# Designing a helical minibinder against an Mrr domain protein

The target is a protein containing a type IV restriction endonuclease Mrr domain.

Target sequence: MQEFKVERIIKEWFKKRGYIVEEEFLGPGGNKIDMRARKNQEQWIVEAKGDYDRNTAQYQVNFDTGIGQLVKSISTVNENISYAICIPFTRTEQHKRLSYRLILPKYSESIVFERLNINLILIRDDRSVEVVESKNVRKFLKNLKKSQKS

Starting binder, 75 residues: SLSYREKLGMFYAKVKRDFYAVAKNVKDKKAIKAVEDQFAEVYKLLINPKVSDDEVEAALDELEDKVFDFIDKFQ

Folding the sequences together gives this model.
Amino acid sequence: MQEFKVERIIKEWFKKRGYIVEEEFLGPGGNKIDMRARKNQEQWIVEAKGDYDRNTAQYQVNFDTGIGQLVKSISTVNENISYAICIPFTRTEQHKRLSYRLILPKYSESIVFERLNINLILIRDDRSVEVVESKNVRKFLKNLKKSQKS
Amino acid sequence: SLSYREKLGMFYAKVKRDFYAVAKNVKDKKAIKAVEDQFAEVYKLLINPKVSDDEVEAALDELEDKVFDFIDKFQ
């Protein structure tokens, strides 16, 4: 799934939930932010990454780049501002394509997601959206790692 | 900035380059022809302003899947 499709899906998902969505705006210090979604006092800052490449190393580079882009936007930590990386994520291993499923277990010991309120937003092949809340990311990744050992 | 249809067109061109990078060394002409026929069908949708972006995107998704299955088979 190309990054521009990931962006379209997550934008429409937030809009359907009543958020006002702003794309490709300049954040603090002049860094470019892919998307901001706002509703009442709630704000989401979202970086989208695609999975066009067939190289596992490229999936890891893409994900790490997304984290780095989010980190540049983090000026405060409060519960009203949620950060997220939005990525394609297949539910089954029957799909012939490589996915972020292969690289995500490497982050299973990281506390960064919880401490910086960084969530995972997973887009399935049917375009359904799943949010792994920041507090649950470590548990999700540990469960993913465990399932791949069997 | 580019429209969504223009982004789909740029991606179509990228998928075509990736296909021919492998197909140039492939002897199975029936397999090549099957993918080329689908490129032609998607191109007709891509250039037709009466076809929605969603319809073009769905056709392009199917084409991408077919191209990567071809690459996985013959690379």
């Amino acid at each position: 799934m190309q990054e521009f499709k990931v962006e379209r899906i997550i934008k429409e998902w937030f809009k359907k939930r009543g958020y006002i969505v702003e794309e490709e705006f300049l954040g603090p210090g002049g860094n470019k932010i892919d998307m901001r979604a706002r509703k009442n006092q709630e704000q989401w800052i979202v970086e989208a990454k695609g999975d066009y490449d067939r190289n596992t190393a490229q999936y890891q580079v893409n994900f790490d780049t997304g984290i780095g882009q989010l980190v540049k936007s983090i000026s405060t930590v409060n519960e009203n501002i949620s950060y997220a990386i939005c990525i394609p994520f297949t539910r089954t291993e029957q799909h012939k394509r490589l996915s972020y499923r292969l690289i995500l277990p490497k982050y299973s010991e990281s506390i960064v997601f919880e401490r910086l309120n960084i969530n995972l937003i997973l887009i399935r092949d049917d375009r359904s959206v799943e949010v792994v809340e920041s507090k649950n990311v470590r548990k999700f990744l540990k469960n993913l790692k465990k399932s791949q050992k069997s | 900035s580019l429209s969504y249809r223009e982004k789909l067109g740029m991606f179509y061109a990228k998928v075509k380059r990736d296909f021919y990078a492998v197909a140039k060394n492939v002897k199975d002409k029936k397999a090549i022809k099957a993918v080329e026929d689908q490129f032609a069908e998607v191109y007709k949708l891509l250039i037709n302003p009466k076809v929605s972006d969603d319809e073009v995107e769905a056709a392009l998704d199917e084409l991408e899947d077919k191209v990567f299955d071809f690459i996985d088979k013959f690379q």

The site includes the target's N-terminal Met1 and Gln2, helical Phe4, Lys5 and Arg8, and strand residue Arg127. Loops contribute Asp51 through Arg54, along with Gln94, His95, Arg97 and Leu98.

All structures and binding effects here are computed, and none has been observed experimentally. Each round mutates the binder's best version so far, the working design. At first this is the starting sequence, which cannot be placed reliably on the target.

## Round 1: Y4W

Y4W is predicted to be unfavorable for binding. The larger ring in binder helix 1 leaves the docking unresolved, so no contacts explain the result. The starting sequence stays.

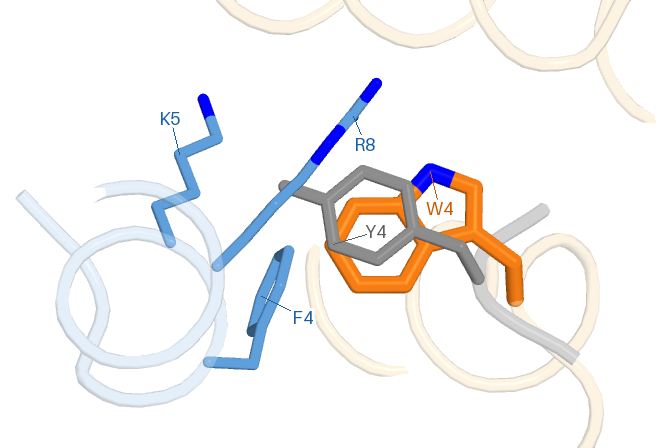
Y4W near target Phe4, Lys5 and Arg8, with the old side chain gray, the new one orange and target residues blue. Here and below, any dashes link polar atoms that lie close in one sampled model; the text follows the consensus of the predictions, so the two can differ.

## Round 2: F11Q and E57D

F11Q and E57D take predicted binding sharply up, and a defined complex emerges. In binder helix 1, Gln11 rests against target Gln2 and Phe4 and hydrogen bonds to Lys5. In helix 3, Asp57 forms salt bridges with target Lys5 and Arg127. A polar amide and a short acid plausibly suit this basic patch, though their contributions cannot be separated. Both enter the working design.

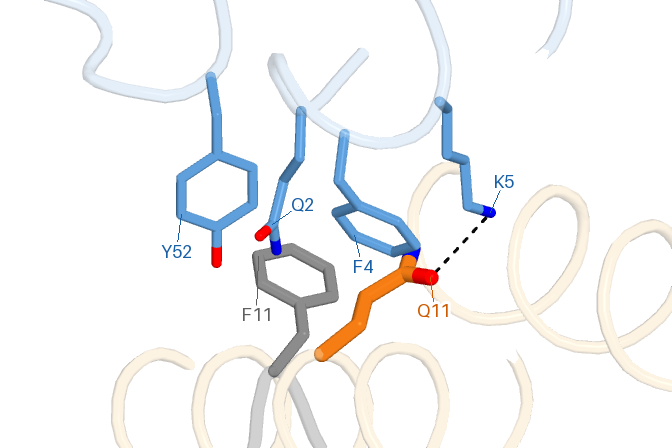
F11Q with target Gln2, Phe4, Lys5 and Tyr52.

## Round 3: K14F and E64Y

With K14F and E64Y, the modelled hold on the target is far looser. Binder Lys14 and Glu64, from helices 1 and 3, both lie against target Tyr52; with aromatic replacements, the docking becomes uncertain. Rigid rings may crowd a space that flexible chains can share. Neither is kept.

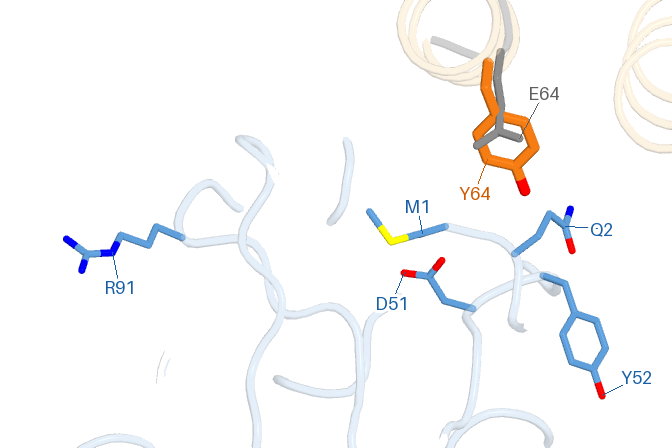
E64Y with target Met1, Gln2, Asp51, Tyr52 and Arg91.

## Round 4: F68D and D69E

F68D and D69E, both in helix 3, are computed to be unfavorable. Binder Phe68 covers target Tyr52, Arg54 and Arg97, whereas Asp68 offers only a salt bridge to Arg97. Neither acid at 69 engages the target consistently. Binder Lys14 and Val15 also lose Tyr52, and binder Asp18 nears the like-charged target Asp53. The new ion pair apparently cannot replace nonpolar packing, and both mutations are dropped.

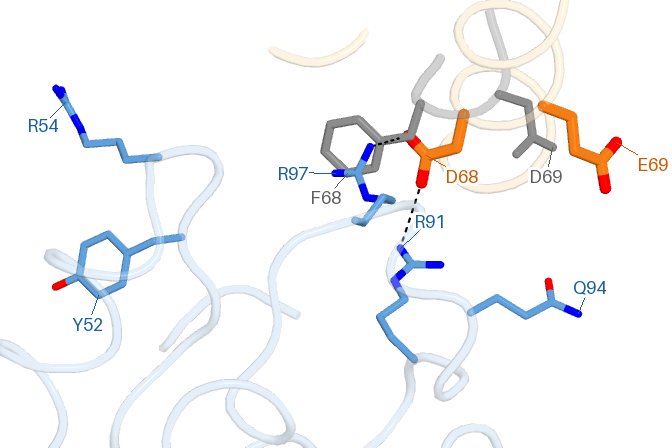
F68D and D69E with target Tyr52, Arg54, Arg91, Gln94 and Arg97.

## Round 5: Q11E and K14S

Q11E and K14S bring predicted binding down. Binder Glu11 turns the hydrogen bond with target Lys5 into a salt bridge but loses Phe4. The short Ser14 only grazes target Tyr52, and binder Glu64 slips off that ring too. Thinner packing around both aromatics may outweigh the added attraction. The working design stands.

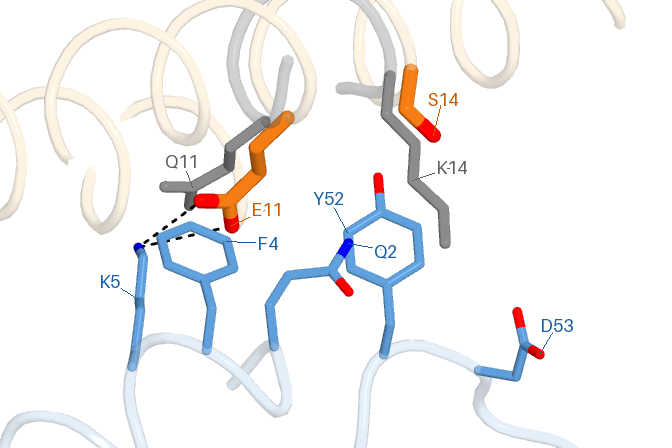
Q11E and K14S with target Gln2, Phe4, Lys5, Tyr52 and Asp53.

## Round 6: D72Y

The D72Y variant's expected hold is looser. Late in helix 3, binder Asp72 forms a salt bridge with target Arg54, while Tyr72 leans on target His95 and Lys96 instead. The ring's contacts seem a poor exchange for charge pairing, so Asp72 stays.

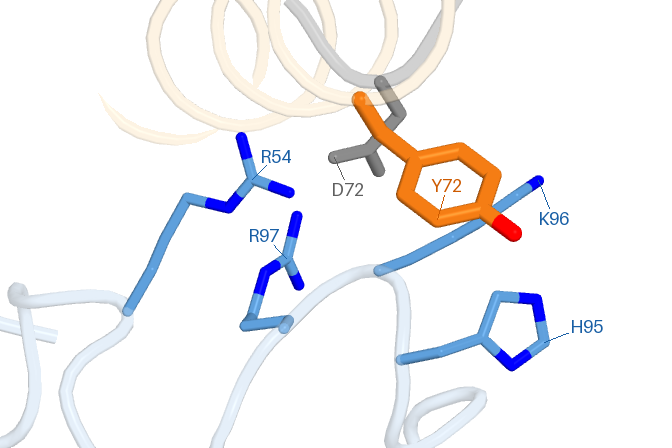
D72Y with target Arg54, His95, Lys96 and Arg97.

## Round 7: Y4W

Y4W, now in the background containing F11Q and E57D, is predicted to be favorable. Binder Tyr4 touches target Phe4 and Arg8, and the broader indole of Trp4 reaches Lys5 as well. The contrast with round 1 suggests that extra surface helps only once the binder has a defined seat. Trp4 is adopted.

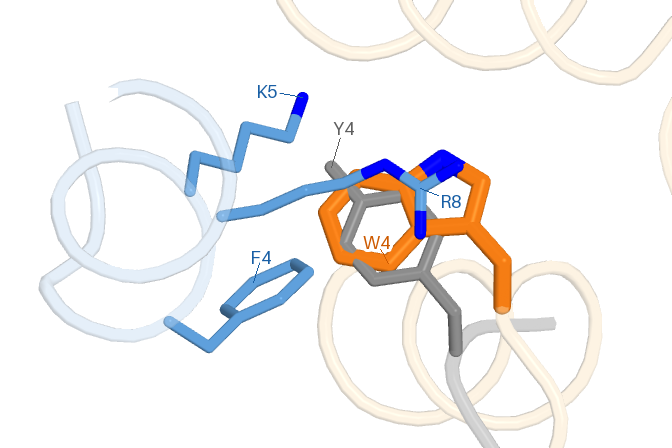
Y4W with target Phe4, Lys5 and Arg8.

## Round 8: K7I and L60N

K7I and L60N leave predicted binding about flat. Binder Ile7 keeps the lysine's contact with target Phe4 and adds Arg8. In helix 3, Leu60 merely brushes target Lys5, and Asn60 has no lasting partner. Helix 1 rearranges its contacts: Met10 gains target Phe4 while Trp4 and Leu8 lose it. Gains and losses appear to cancel, and the pair is not retained.

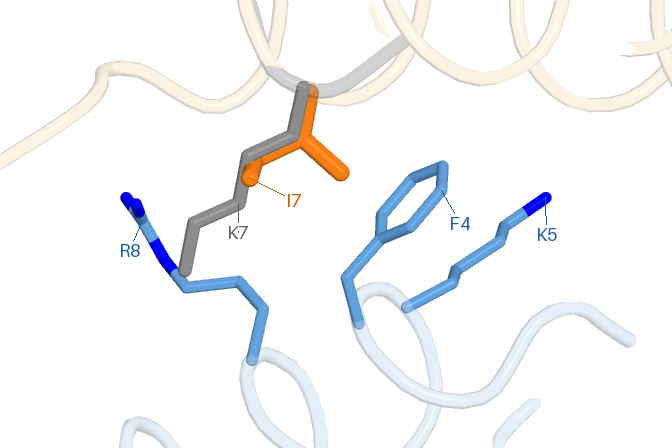
K7I with target Phe4, Lys5 and Arg8, with the old binder overlaid on the new pose.

## Round 9: K14R and F68V

Judged against the working design, K14R with F68V gives a firmer modelled hold. Binder Arg14 preserves a long, positive side chain against target Tyr52. Val68 also keeps Tyr52, touching target Arg97 where Phe68 now touches Arg54, and binder Ile71 picks up Arg54. A smaller hydrophobic residue may let helix 3 settle against the loop, although arginine could equally account for the gain. Both are carried forward.

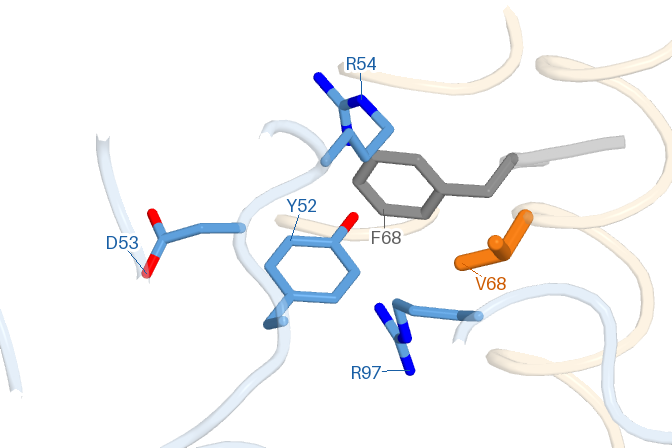
F68V with target Tyr52, Asp53, Arg54 and Arg97.

## Round 10: L8I and Q11R

L8I and Q11R are predicted to be strongly unfavorable. Binder Leu8 and Gln11 both meet target Phe4, and the variant has no dependable placement. Arginine would bring positive charge toward target Lys5, where glutamine makes a hydrogen bond, and branched isoleucine may fit differently against the ring. Either could be responsible; both are discarded.

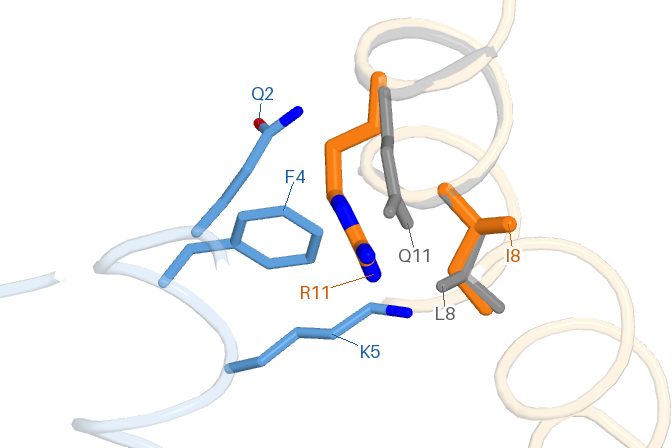
Q11R and L8I with target Gln2, Phe4 and Lys5, with the variant overlaid on the earlier design's pose.

## Round 11: R17A and D61E

R17A and D61E move computed binding up. Position 17 in helix 1 has no persistent target contact before or after. In helix 3, binder Asp61 pairs with target Lys5 and Arg127; the longer Glu61 gives up Arg127, keeps the Lys5 salt bridge and lies against Met1 and Lys5.

Elsewhere, binder Arg14 gains a hydrogen bond to the target Tyr52 backbone, and binder Asp18 meets Arg54. These gains may offset binder Val68 leaving target Arg97 and binder Glu64 approaching the like-charged Asp51. The pair joins the working design, with the credit undivided.

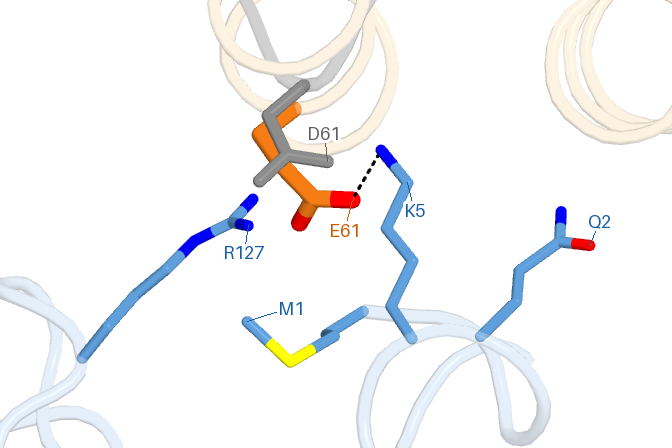
D61E with target Met1, Gln2, Lys5 and Arg127.

## Round 12: K7V and E64H

The K7V and E64H variant is expected to hold far more loosely, and its position becomes uncertain. Binder Lys7 had flanked target Phe4. Glu64, despite nearby target Asp51, had hydrogen bonded to the Met1 backbone and Gln2 while touching Tyr52. Histidine may fail to reproduce that network, and valine's shorter reach and weak helix preference could add to the cost. Neither is kept.

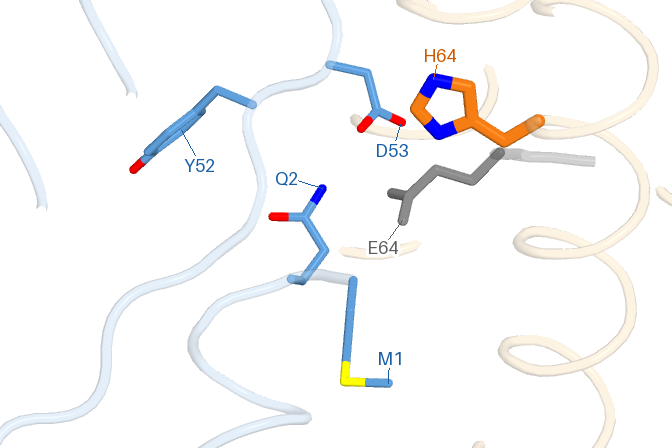
E64H with target Met1, Gln2, Tyr52 and Asp53.

## Round 13: D18E and E64F

D18E and E64F are strongly unfavorable in the prediction, leaving no well-defined complex. Binder Asp18, in helix 1, hydrogen bonds to target Tyr52 and forms a salt bridge with Arg54, a geometry that a longer acid might upset. Phe64 lacks the polar group that engages the target's N-terminus. Rings at 64 consistently accompany large losses, though always alongside another mutation. The working design is unchanged.

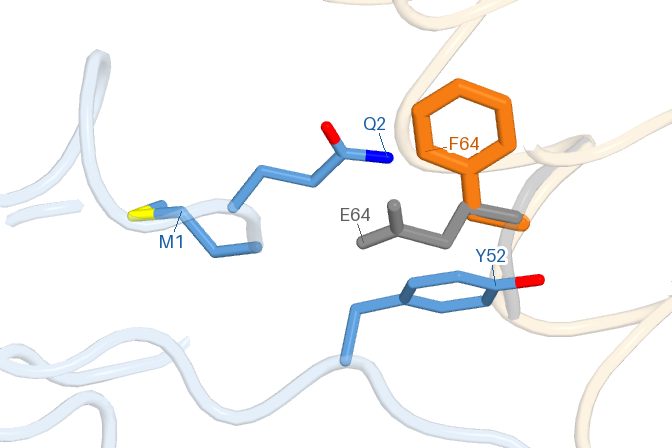
E64F with target Met1, Gln2 and Tyr52, with the variant overlaid on the earlier design's pose.

## Round 14: V68Y

V68Y sends predicted binding steeply down. Binder Val68 sits between target Tyr52 and Leu98, and with tyrosine the binder no longer docks convincingly. Phenylalanine was accommodated here earlier, so the trouble may be the added hydroxyl or a fit that has since tightened. Val68 stays.

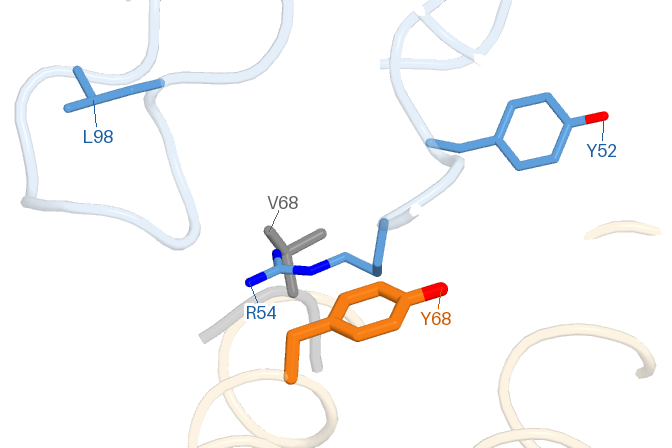
V68Y with target Tyr52, Arg54 and Leu98.

## Round 15: K7P

K7P makes the modelled hold far looser. Binder Pro7 still touches target Phe4, as lysine does, but neighboring Leu8 loses that ring. Binder Arg14 also loses its bond to the target Tyr52 backbone, and Asp18 its packing with Arg54. Proline lacks a backbone NH and probably distorts helix 1, displacing residues several turns away. Lys7 is retained.

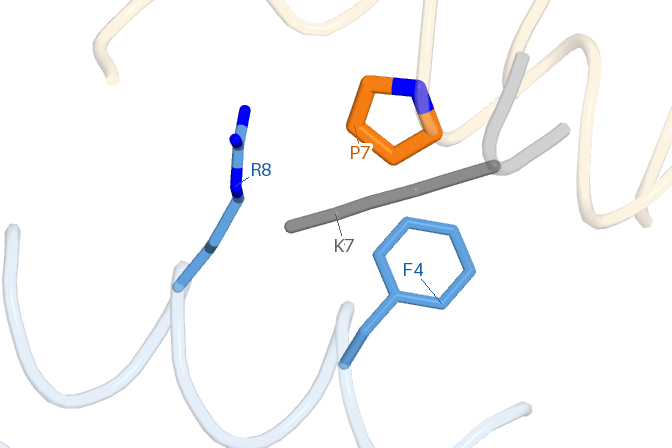
K7P with target Phe4 and Arg8.

## Round 16: L8K and D72E

L8K and D72E are predicted to be strongly unfavorable, and the binder docks differently. Binder Leu8 had rested on target Phe4; Lys8 instead pairs with target Glu23, close to the like-charged Arg8 and Lys11. Binder Asp72 had touched target Leu98, whereas Glu72 finds no regular partner. Putting charge into the hydrophobic Phe4 contact is a plausible cause, though not an isolated one. Both are rejected.

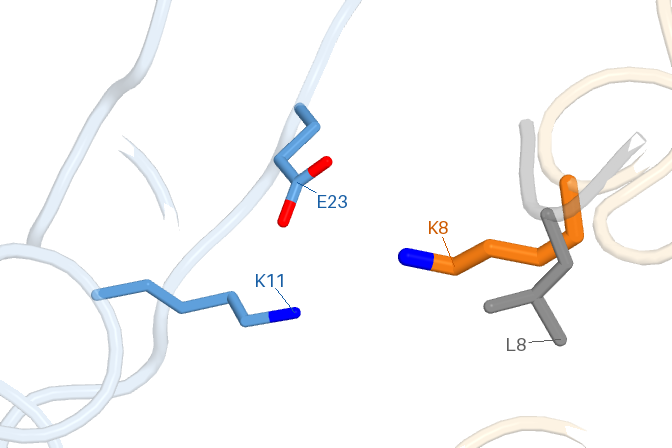
L8K with target Lys11 and Glu23, with the old binder overlaid on the new pose.

## The resulting design

The best design is that of round 11, carrying Y4W, F11Q, K14R, R17A, E57D, D61E and F68V. It is predicted to bind far better than the start, through a confidently modelled interface.

Final sequence: SLSWREKLGMQYARVKADFYAVAKNVKDKKAIKAVEDQFAEVYKLLINPKVSDDEVDAALEELEDKVVDFIDKFQ

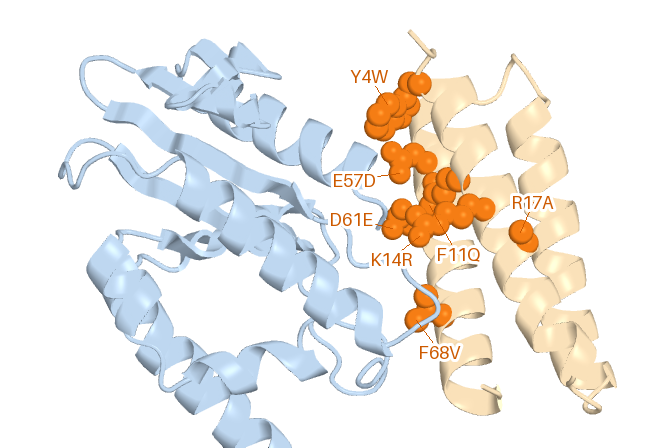
The final complex, with the target pale blue, the binder pale orange and side chains that differ from the start as orange spheres.

## What the target asks of a binder

The predictions favor an interface built from helices 1 and 3. Target Phe4 is best covered by a broad aromatic at binder position 4, leucine at 8 and the aliphatic stem of Lys7. Target Lys5 suits a neutral amide at binder position 11 and acids at 57 and 61, with Asp57 also reaching target Arg127.

Around target Tyr52, the favored binder residues are a long, basic Arg14, which also pairs with target Asp53, small hydrophobic Val15 and Val68, and a short Asp18 that bridges to target Arg54. Binder Glu64 links Tyr52 to the target's N-terminus, while binder Ile71 and Asp72 meet target Leu98.

The clearest predicted liabilities are proline at binder position 7 and tyrosine at 68 or 72. Paired mutations argue more tentatively against rings at 14 or 64, serine at 14, and charge at 8, 11 or 68. A new salt bridge appears to be a poor bargain when it costs packing around target Phe4 or Tyr52.